The target was the chaperone NapD from Gammaproteobacteria.

Target sequence: MSTGDEYHVASFVALVDHDEVSNVRSHIETLPGGEVHIQSETGKLVFTIEAPTHNHIAKQMDLLKDLQGMLSLAPVYHQYISE

Starting minibinder sequence: GPLPRSVDFRVYADKDGTVVIIGILNLDKSDKDNIEVFVSLNGKPFRKVPFKMKRPKKKKAYLIIVPYVDDPNVSSKNLKVRVKVGDEILDAKQ

A model of the two together, with the target as the first chain:
């Protein structure tokens, strides 16, 4: 059971316009808790955002949806961790 | 007593294949080098797959990220995931 030390990791797949993949990747890699794990030839990024609150992740999703070249953003897995 | 390991997964599938994201809880750091991941597609025998691991903020939880299992017709119903931790075999729950 949590001692008040909750933590969140959300994972995503983004489809990004070919010409903007490097810029979107760089944006994600500079986010606090952001990390790109896979980049496909077709402009697909598999990435995670980790944060102490769900609200931080939700705010970042909203901002990412508006990035130039972002064609779609799909959440895949959300891990709630309490140790 | 020690907390049991629990393993679940979600998938993202499109025309390029299937990405599998696996969550493991209650995995000690000493076990991370003894992980193998297997998938079974469309009732075929399990096969070992490459993967990446992420440990969020040094917790006893890990994400395992399996890049593109190369069967573009796979649905979550047709995919089974197994994680081996040393000698222990865990069937992941979707």
């Amino acid at each position: 059971m949590s001692t008040g030390d909750e933590y969140h990791v959300a994972s995503f797949v983004a489809l990004v316009d070919h010409d903007e993949v490097s810029n979107v990747r760089s944006h994600i890699e500079t986010l606090p808790g952001g990390e790109v794990h896979i980049q496909s030839e077709t402009g697909k990024l598999v990435f995670t955002i980790e944060a102490p609150t769900h609200n931080h992740i939700a705010k970042q999703m909203d901002l990412l949806k508006d990035l130039q070249g972002m064609l779609s953003l799909a959440p895949v897995y959300h891990q709630y961790i309490s140790e | 007593g020690p907390l049991p390991r629990s393993v679940d997964f979600r998938v993202y599938a499109d025309k390029d294949g299937t990405v599998v994201i696996i969550g493991i809880l209650n995995l000690d750091k000493s076990d991370k080098d003894n992980i193998e991941v297997f998938v079974s597609l469309n009732g075929k025998p399990f096969r070992k797959v490459p993967f990446k691991m992420k440990r969020p903020k040094k917790k006893k939880a890990y994400l395992i990220i399996v890049p593109y299992v190369d069967d573009p017709n796979v649905s979550s119903k047709n995919l089974k995931v197994r994680v081996k931790v040393g000698d222990e075999i865990l069937d992941a729950k979707q």

All structures and effects on binding described here were computed predictions, not measurements.

## Trial 1: R10W, P67M

With R10W and P67M, predicted binding was far weaker than for the starting design, which served as the initial reference. Binder Arg10 had rested against target Val76 and Tyr77, and binder Pro67 against target Ile38. The variant could not be placed reliably on NapD, so there were no new contacts to show which bulky replacement was responsible.

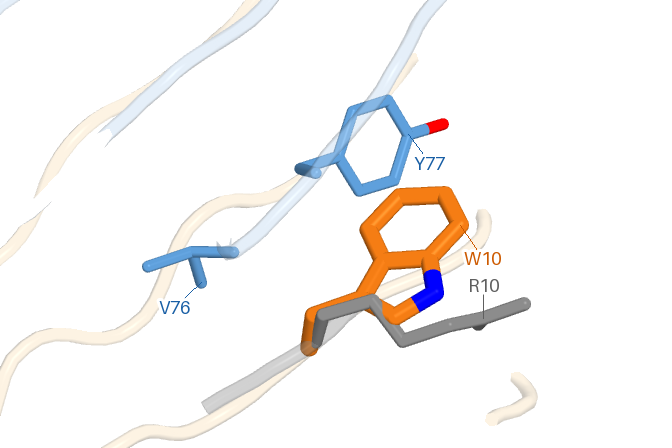
R10W overlaid on the reference pose, with the old side chain in gray, the new one in orange and target Val76 and Tyr77 in blue. These views use one predicted model apiece and draw its polar contacts as dashes; the discussion ignores those that don't recur across predictions.

## Trial 2: R10V, K60E, P67K

R10V, K60E and P67K together sent computed binding sharply down. Valine at binder position 10 still reached target Tyr77 but not Val76, Lys67 only grazed target Ile38, and position 60 made no lasting contact in either form. Nearby, binder Tyr12 lost target Ala74, and binder Ile21 lost target Ser11 and Val76. Arginine's long hydrocarbon stem may have supported this patch in a way that valine could not.

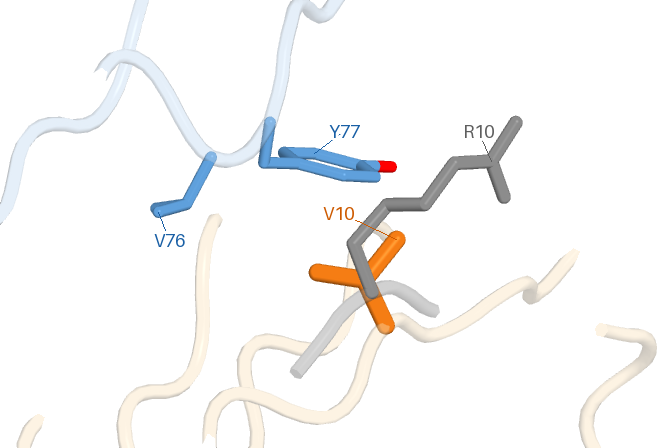
R10V beside target Val76 and Tyr77.

## Trial 3: K59M, V66L

The design carrying K59M and V66L was predicted to bind more tightly and became the reference. In a binder loop, Lys59 had touched target Ile81 and Glu83; methionine instead lay against target Tyr7, Val9, Gln79, Tyr80 and Ile81. A flexible, uncharged side chain plausibly suited this largely aromatic and aliphatic surface. Binder Leu66, on strand 5, added only a glancing contact with target Ile38, making Met59 the likelier contributor, although neither substitution was tested alone.

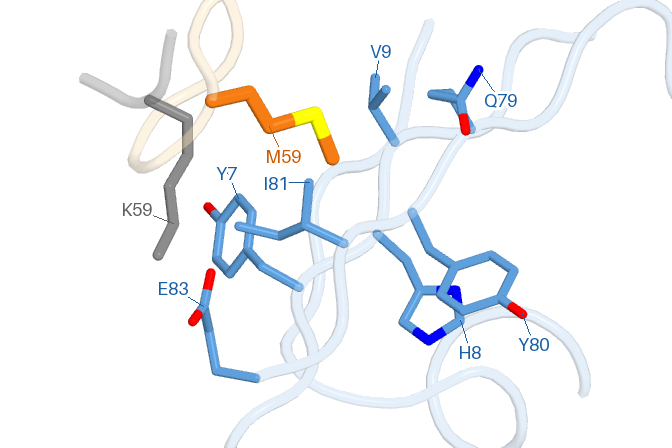
K59M among target Tyr7, Val9, Gln79, Tyr80, Ile81 and Glu83.

## Trial 4: D14L, I65L, V69I

After D14L, I65L and V69I, predicted affinity fell steeply. Binder Asp14, on strand 1, had formed a salt bridge with target Lys44; leucine touched that lysine but could not pair with its charge. Binder Ile65 had contacted target His37 and Ile38, and binder Val69 target Ile38 and Ser40, whereas neither replacement held a contact. Any of these losses could have contributed.

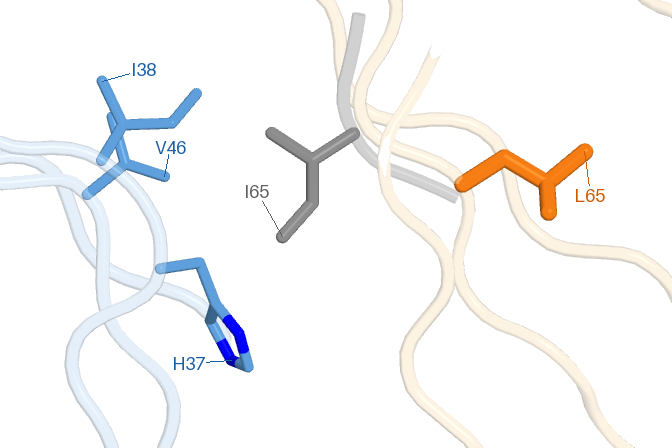
I65L near target His37, Ile38 and Val46.

## Trial 5: T18V, Y62F

Pairing T18V with Y62F made predicted binding weaker. Neither binder position, on strands 2 and 5 respectively, touched the target consistently in the reference or the variant, so local contacts did not explain the result. Elsewhere, binder Asp16 lost target Thr42 and binder Val69 lost target Ile38 and Ser40, suggesting an indirect effect.

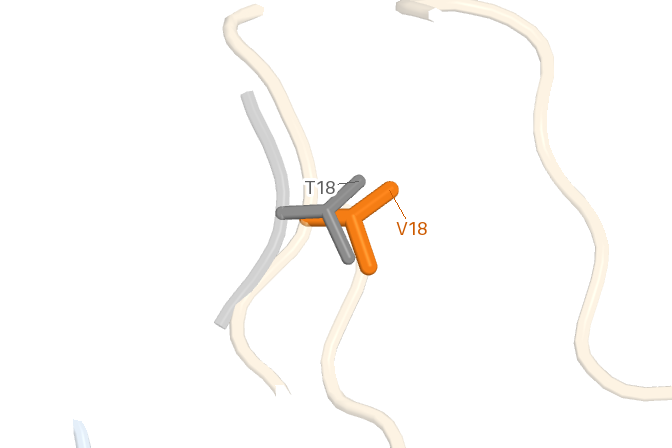
T18V, with no target residue close enough to be drawn.

## Trial 6: Y12K, I21T, Y62F

Y12K, I21T and Y62F were introduced together, and computed binding went up. All three joined K59M and V66L in the new reference. On binder strand 2, Ile21 had leaned on target Val76 and Tyr77; threonine kept the Tyr77 contact and hydrogen-bonded to target Ser11, pairing one small hydroxyl side chain with another. On strand 1, binder Lys12 covered target Val13, Ala74 and Val76 as tyrosine had, presumably through its aliphatic stem. Binder Phe62 made no persistent contact. The Ser11 bond was a plausible source of the gain, though binder Asp70 also acquired a hydrogen bond to target Thr42.

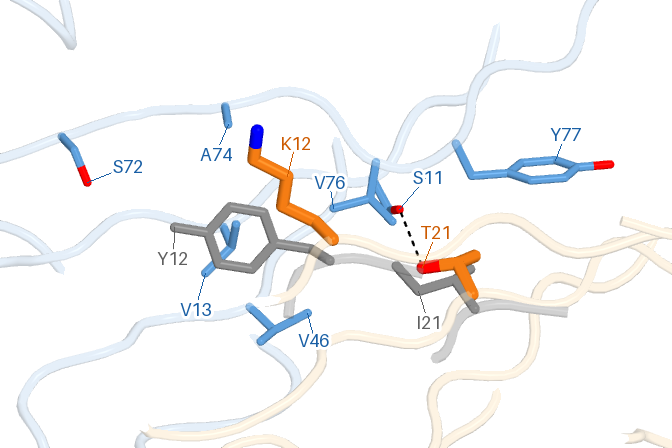
Y12K and I21T facing target Ser11, Val13, Ala74, Val76 and Tyr77.

## Trial 7: D8T, L63V, P67I

D8T, L63V and P67I left predicted affinity essentially unchanged, and the reference was retained. Threonine preserved the hydrogen bond from binder position 8 to target Tyr77, and Ile67 only brushed target Ile38, like the proline before it. Shortening binder Leu63 removed its contacts with target Val9 and Tyr77. The neighboring binder Phe62 now met target Val9 and Gln79, which may have compensated.

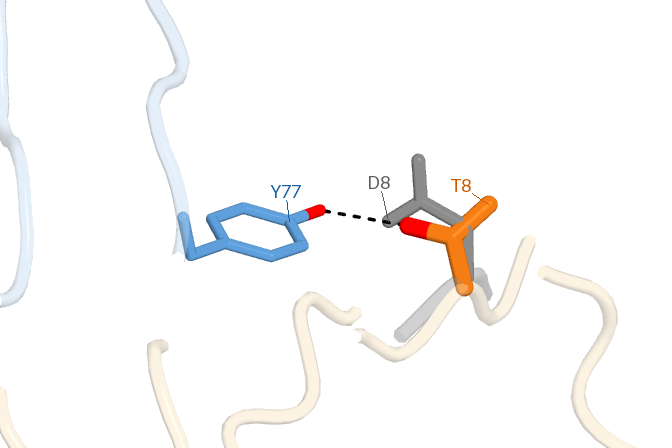
D8T next to target Tyr77.

## Trial 8: R5P, I65L

With R5P and I65L, computed binding stayed about level, and neither was carried forward. Binder loop position 5 had no regular target partner before or after. Leucine at position 65 kept target His37 and Val46 while giving up Ile38. A similarly sized aliphatic residue was therefore tolerated here, suggesting that the drop in trial 4 depended on its other substitutions or its different background.

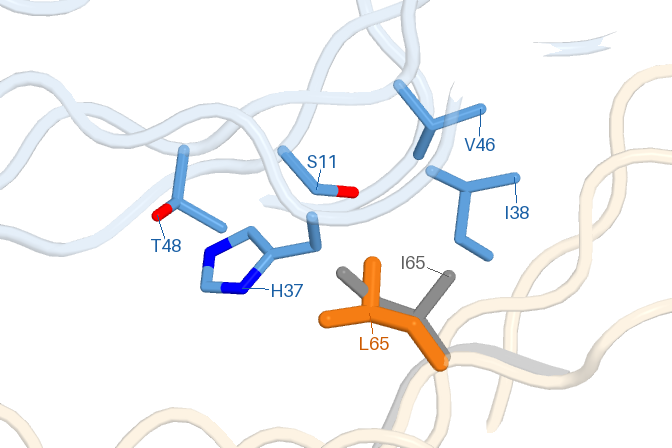
I65L surrounded by target His37, Ile38, Val46 and Thr48.

## Trial 9: K57S, I65S

The K57S and I65S variant was predicted to bind much more weakly. Binder Lys57 had lain against target Glu50 and hydrogen-bonded to it through the loop backbone, while binder Ile65 had covered target His37, Ile38 and Val46. Neither serine maintained a contact. Serine was probably too small and polar for the mostly hydrophobic patch opposite position 65, but the lost loop anchor may also have mattered.

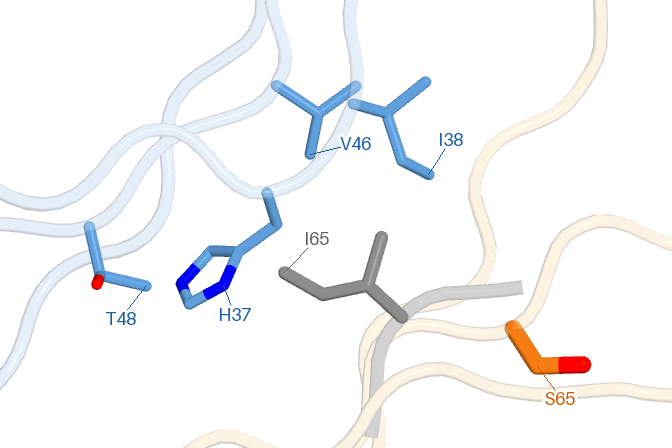
I65S opposite target His37, Ile38, Val46 and Thr48.

## Trial 10: P56R, I65E

Combining P56R and I65E caused a large fall in predicted affinity. No dependable bound arrangement emerged, so only the old contacts could be interpreted. Binder Pro56 had sat on target Val9, and binder Ile65 on target His37, Ile38 and Val46. Putting charges against these largely nonpolar surfaces would be expected to carry a cost for shedding water.

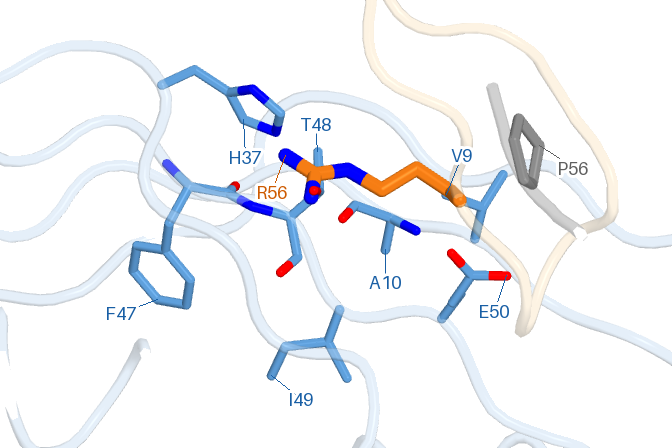
P56R overlaid on the reference pose, near target Val9, His37, Thr48 and Glu50.

## Trial 11: K52E, P56N

When K52E and P56N were made, computed binding went down markedly. Binder position 52, on strand 4, still touched target His37, and Asn56 kept target Val9 while adding a hydrogen bond to target Gln79, so these contacts did not account for the decline. However, binder Lys57 lost its backbone bond to target Glu50, and binder Met59 lost target Tyr7. Removing proline may have loosened the loop, or the added negative charge may have been unfavorable near target Glu35 and Glu50.

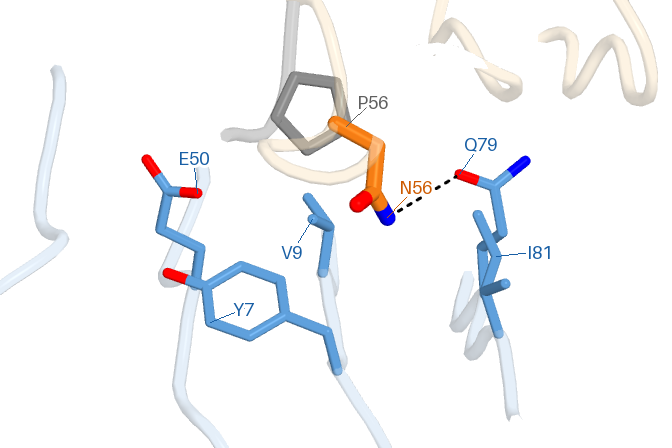
P56N with target Tyr7, Val9, Glu50, Gln79 and Ile81.

## Trial 12: D8T, K60P, I89L

D8T, K60P and I89L gave weaker predicted binding. Binder Thr8 again kept the hydrogen bond to target Tyr77, though without aspartate's additional packing. Binder Pro60 made marginal contact with target Ile81, position 89 remained out of contact, and binder Lys52 lost target His37. Since D8T had been tolerated in trial 7, altered loop geometry or internal packing was a possible cause, but the contacts did not settle it.

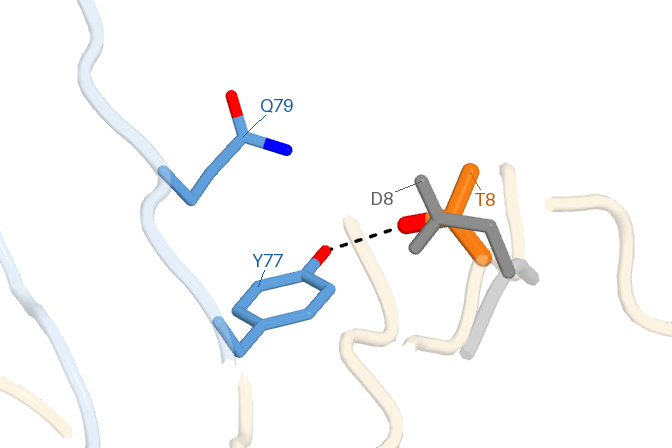
D8T alongside target Tyr77 and Gln79.

## Trial 13: V19I, V69W

Following V19I and V69W, predicted affinity fell. Isoleucine at binder position 19 retained target Val13, Val46 and Val76. In the loop, binder Val69 had nestled against target Ile38 and Ser40 and made a backbone hydrogen bond to target Lys44, all of which tryptophan lost. Its ring was probably too large for the site, and new contacts between binder Tyr68 and target Lys44 apparently did not make up the difference.

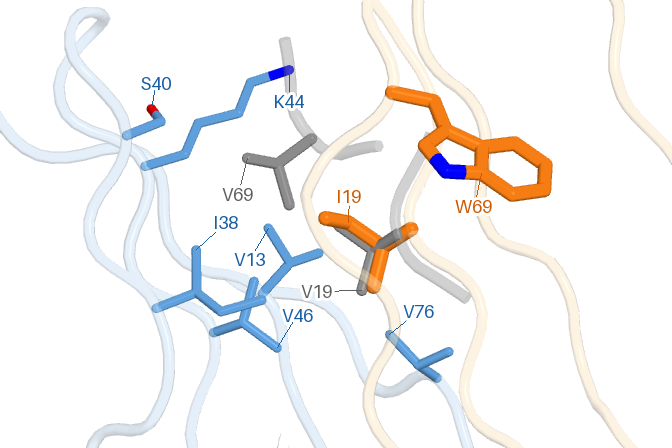
V19I and V69W with target Val13, Ile38, Ser40, Lys44, Val46 and Val76.

## Trial 14: I65Y, L66Q

The adjacent strand 5 substitutions I65Y and L66Q made predicted binding far weaker. Binder Tyr65 held only target His37, losing Ile38 and Val46, and binder Gln66 lacked leucine's faint contact with target Ile38. The binder also moved on the target, and its Thr21 no longer rested against target Ser11. This was consistent with an aromatic ring fitting poorly at position 65, although glutamine could also have disturbed the strand.

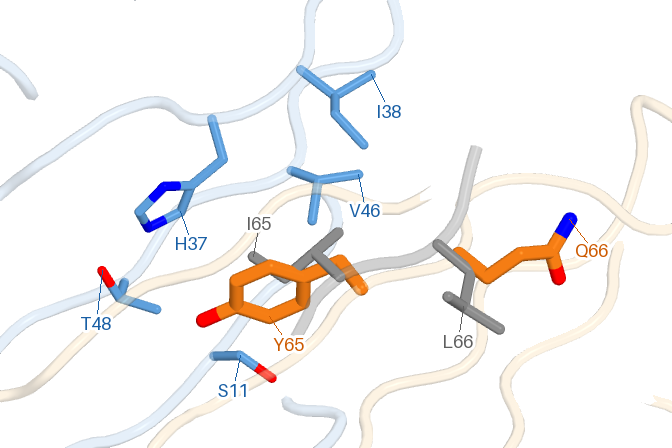
I65Y and L66Q near target Ser11, His37, Ile38 and Val46.

## Trial 15: D14N, D70E

With D14N and D70E, computed binding went down. Asparagine at binder position 14 resembled aspartate in shape but lacked its charge, and the salt bridge to target Lys44 disappeared. Binder Asp70 had hydrogen-bonded to target Thr42 and the backbone of target Glu41; the longer glutamate merely skimmed Thr42. Charge may have mattered at the first site and length at the second.

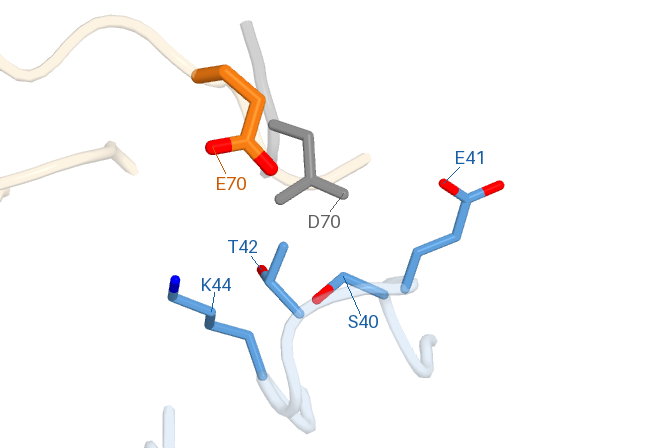
D70E beside target Ser40, Glu41, Thr42 and Lys44.

## Trial 16: D16H, P56D, I65V

A variant bearing D16H, P56D and I65V was predicted to bind far more weakly. Its placement was too uncertain to assign contacts. In the reference, binder Asp16 had touched target Thr42, binder Pro56 target Val9, and binder Ile65 target His37, Ile38 and Val46. A charge at position 56 and a shorter side chain at 65 may have undermined two hydrophobic contacts at once, and a role for the histidine could not be excluded.

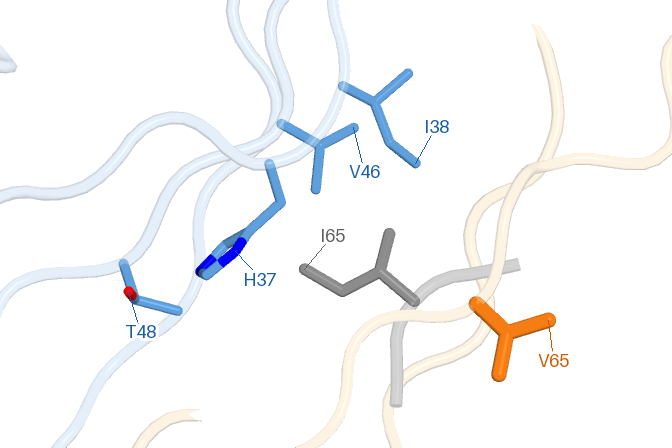
I65V with target His37, Ile38, Val46 and Thr48.

## Final design

The best design overall came from trial 6. It carried Y12K, I21T, K59M, Y62F and V66L, had a confidently modelled interface, and was predicted to bind more tightly than the starting design.

Final sequence: GPLPRSVDFRVKADKDGTVVTIGILNLDKSDKDNIEVFVSLNGKPFRKVPFKMKRPKKMKAFLIILPYVDDPNVSSKNLKVRVKVGDEILDAKQ

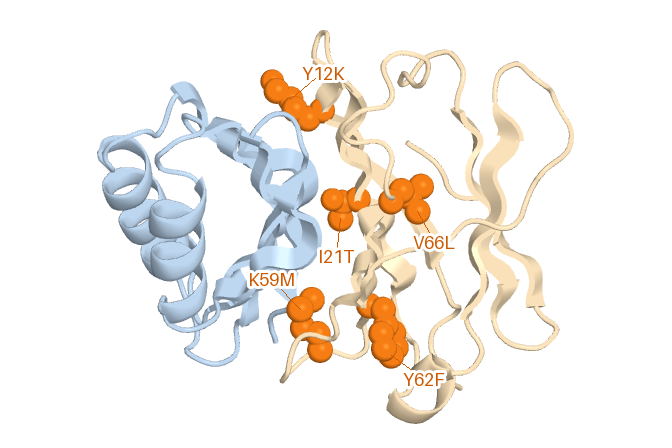
The final complex, with the target in pale blue, the binder in pale orange and side chains that differ from the start as orange spheres.

## What the predictions favored

The predictions favored moderately sized nonpolar side chains across NapD's strands, although every trial combined substitutions, so individual preferences remained inferences. Methionine at binder position 59 spanned the target patch around Tyr7, Val9 and Ile81, with binder Pro56 close by. Isoleucine or leucine at 65 suited the surface around target His37 and Val46, and valine at 69 fitted beside target Ile38. Binder Val19 and the long side chains of Arg10 and Lys12 covered the area around target Val13 and Val76.

The favored polar residues each had a matching partner. Binder Thr21 paired with target Ser11, aspartate or threonine at binder position 8 with target Tyr77, and binder Asp70 with target Glu41 and Thr42. Salt bridges joined binder Asp14 to target Lys44, and the unvaried binder Lys54 to target Glu35 and Glu50.

The binder changes to avoid, judging by weaker predicted binding, were smaller, charged or aromatic residues at 65, polar or charged replacements for Pro56, tryptophan or valine at 10, a bulkier residue at 69, and loss of the negative charge at 14.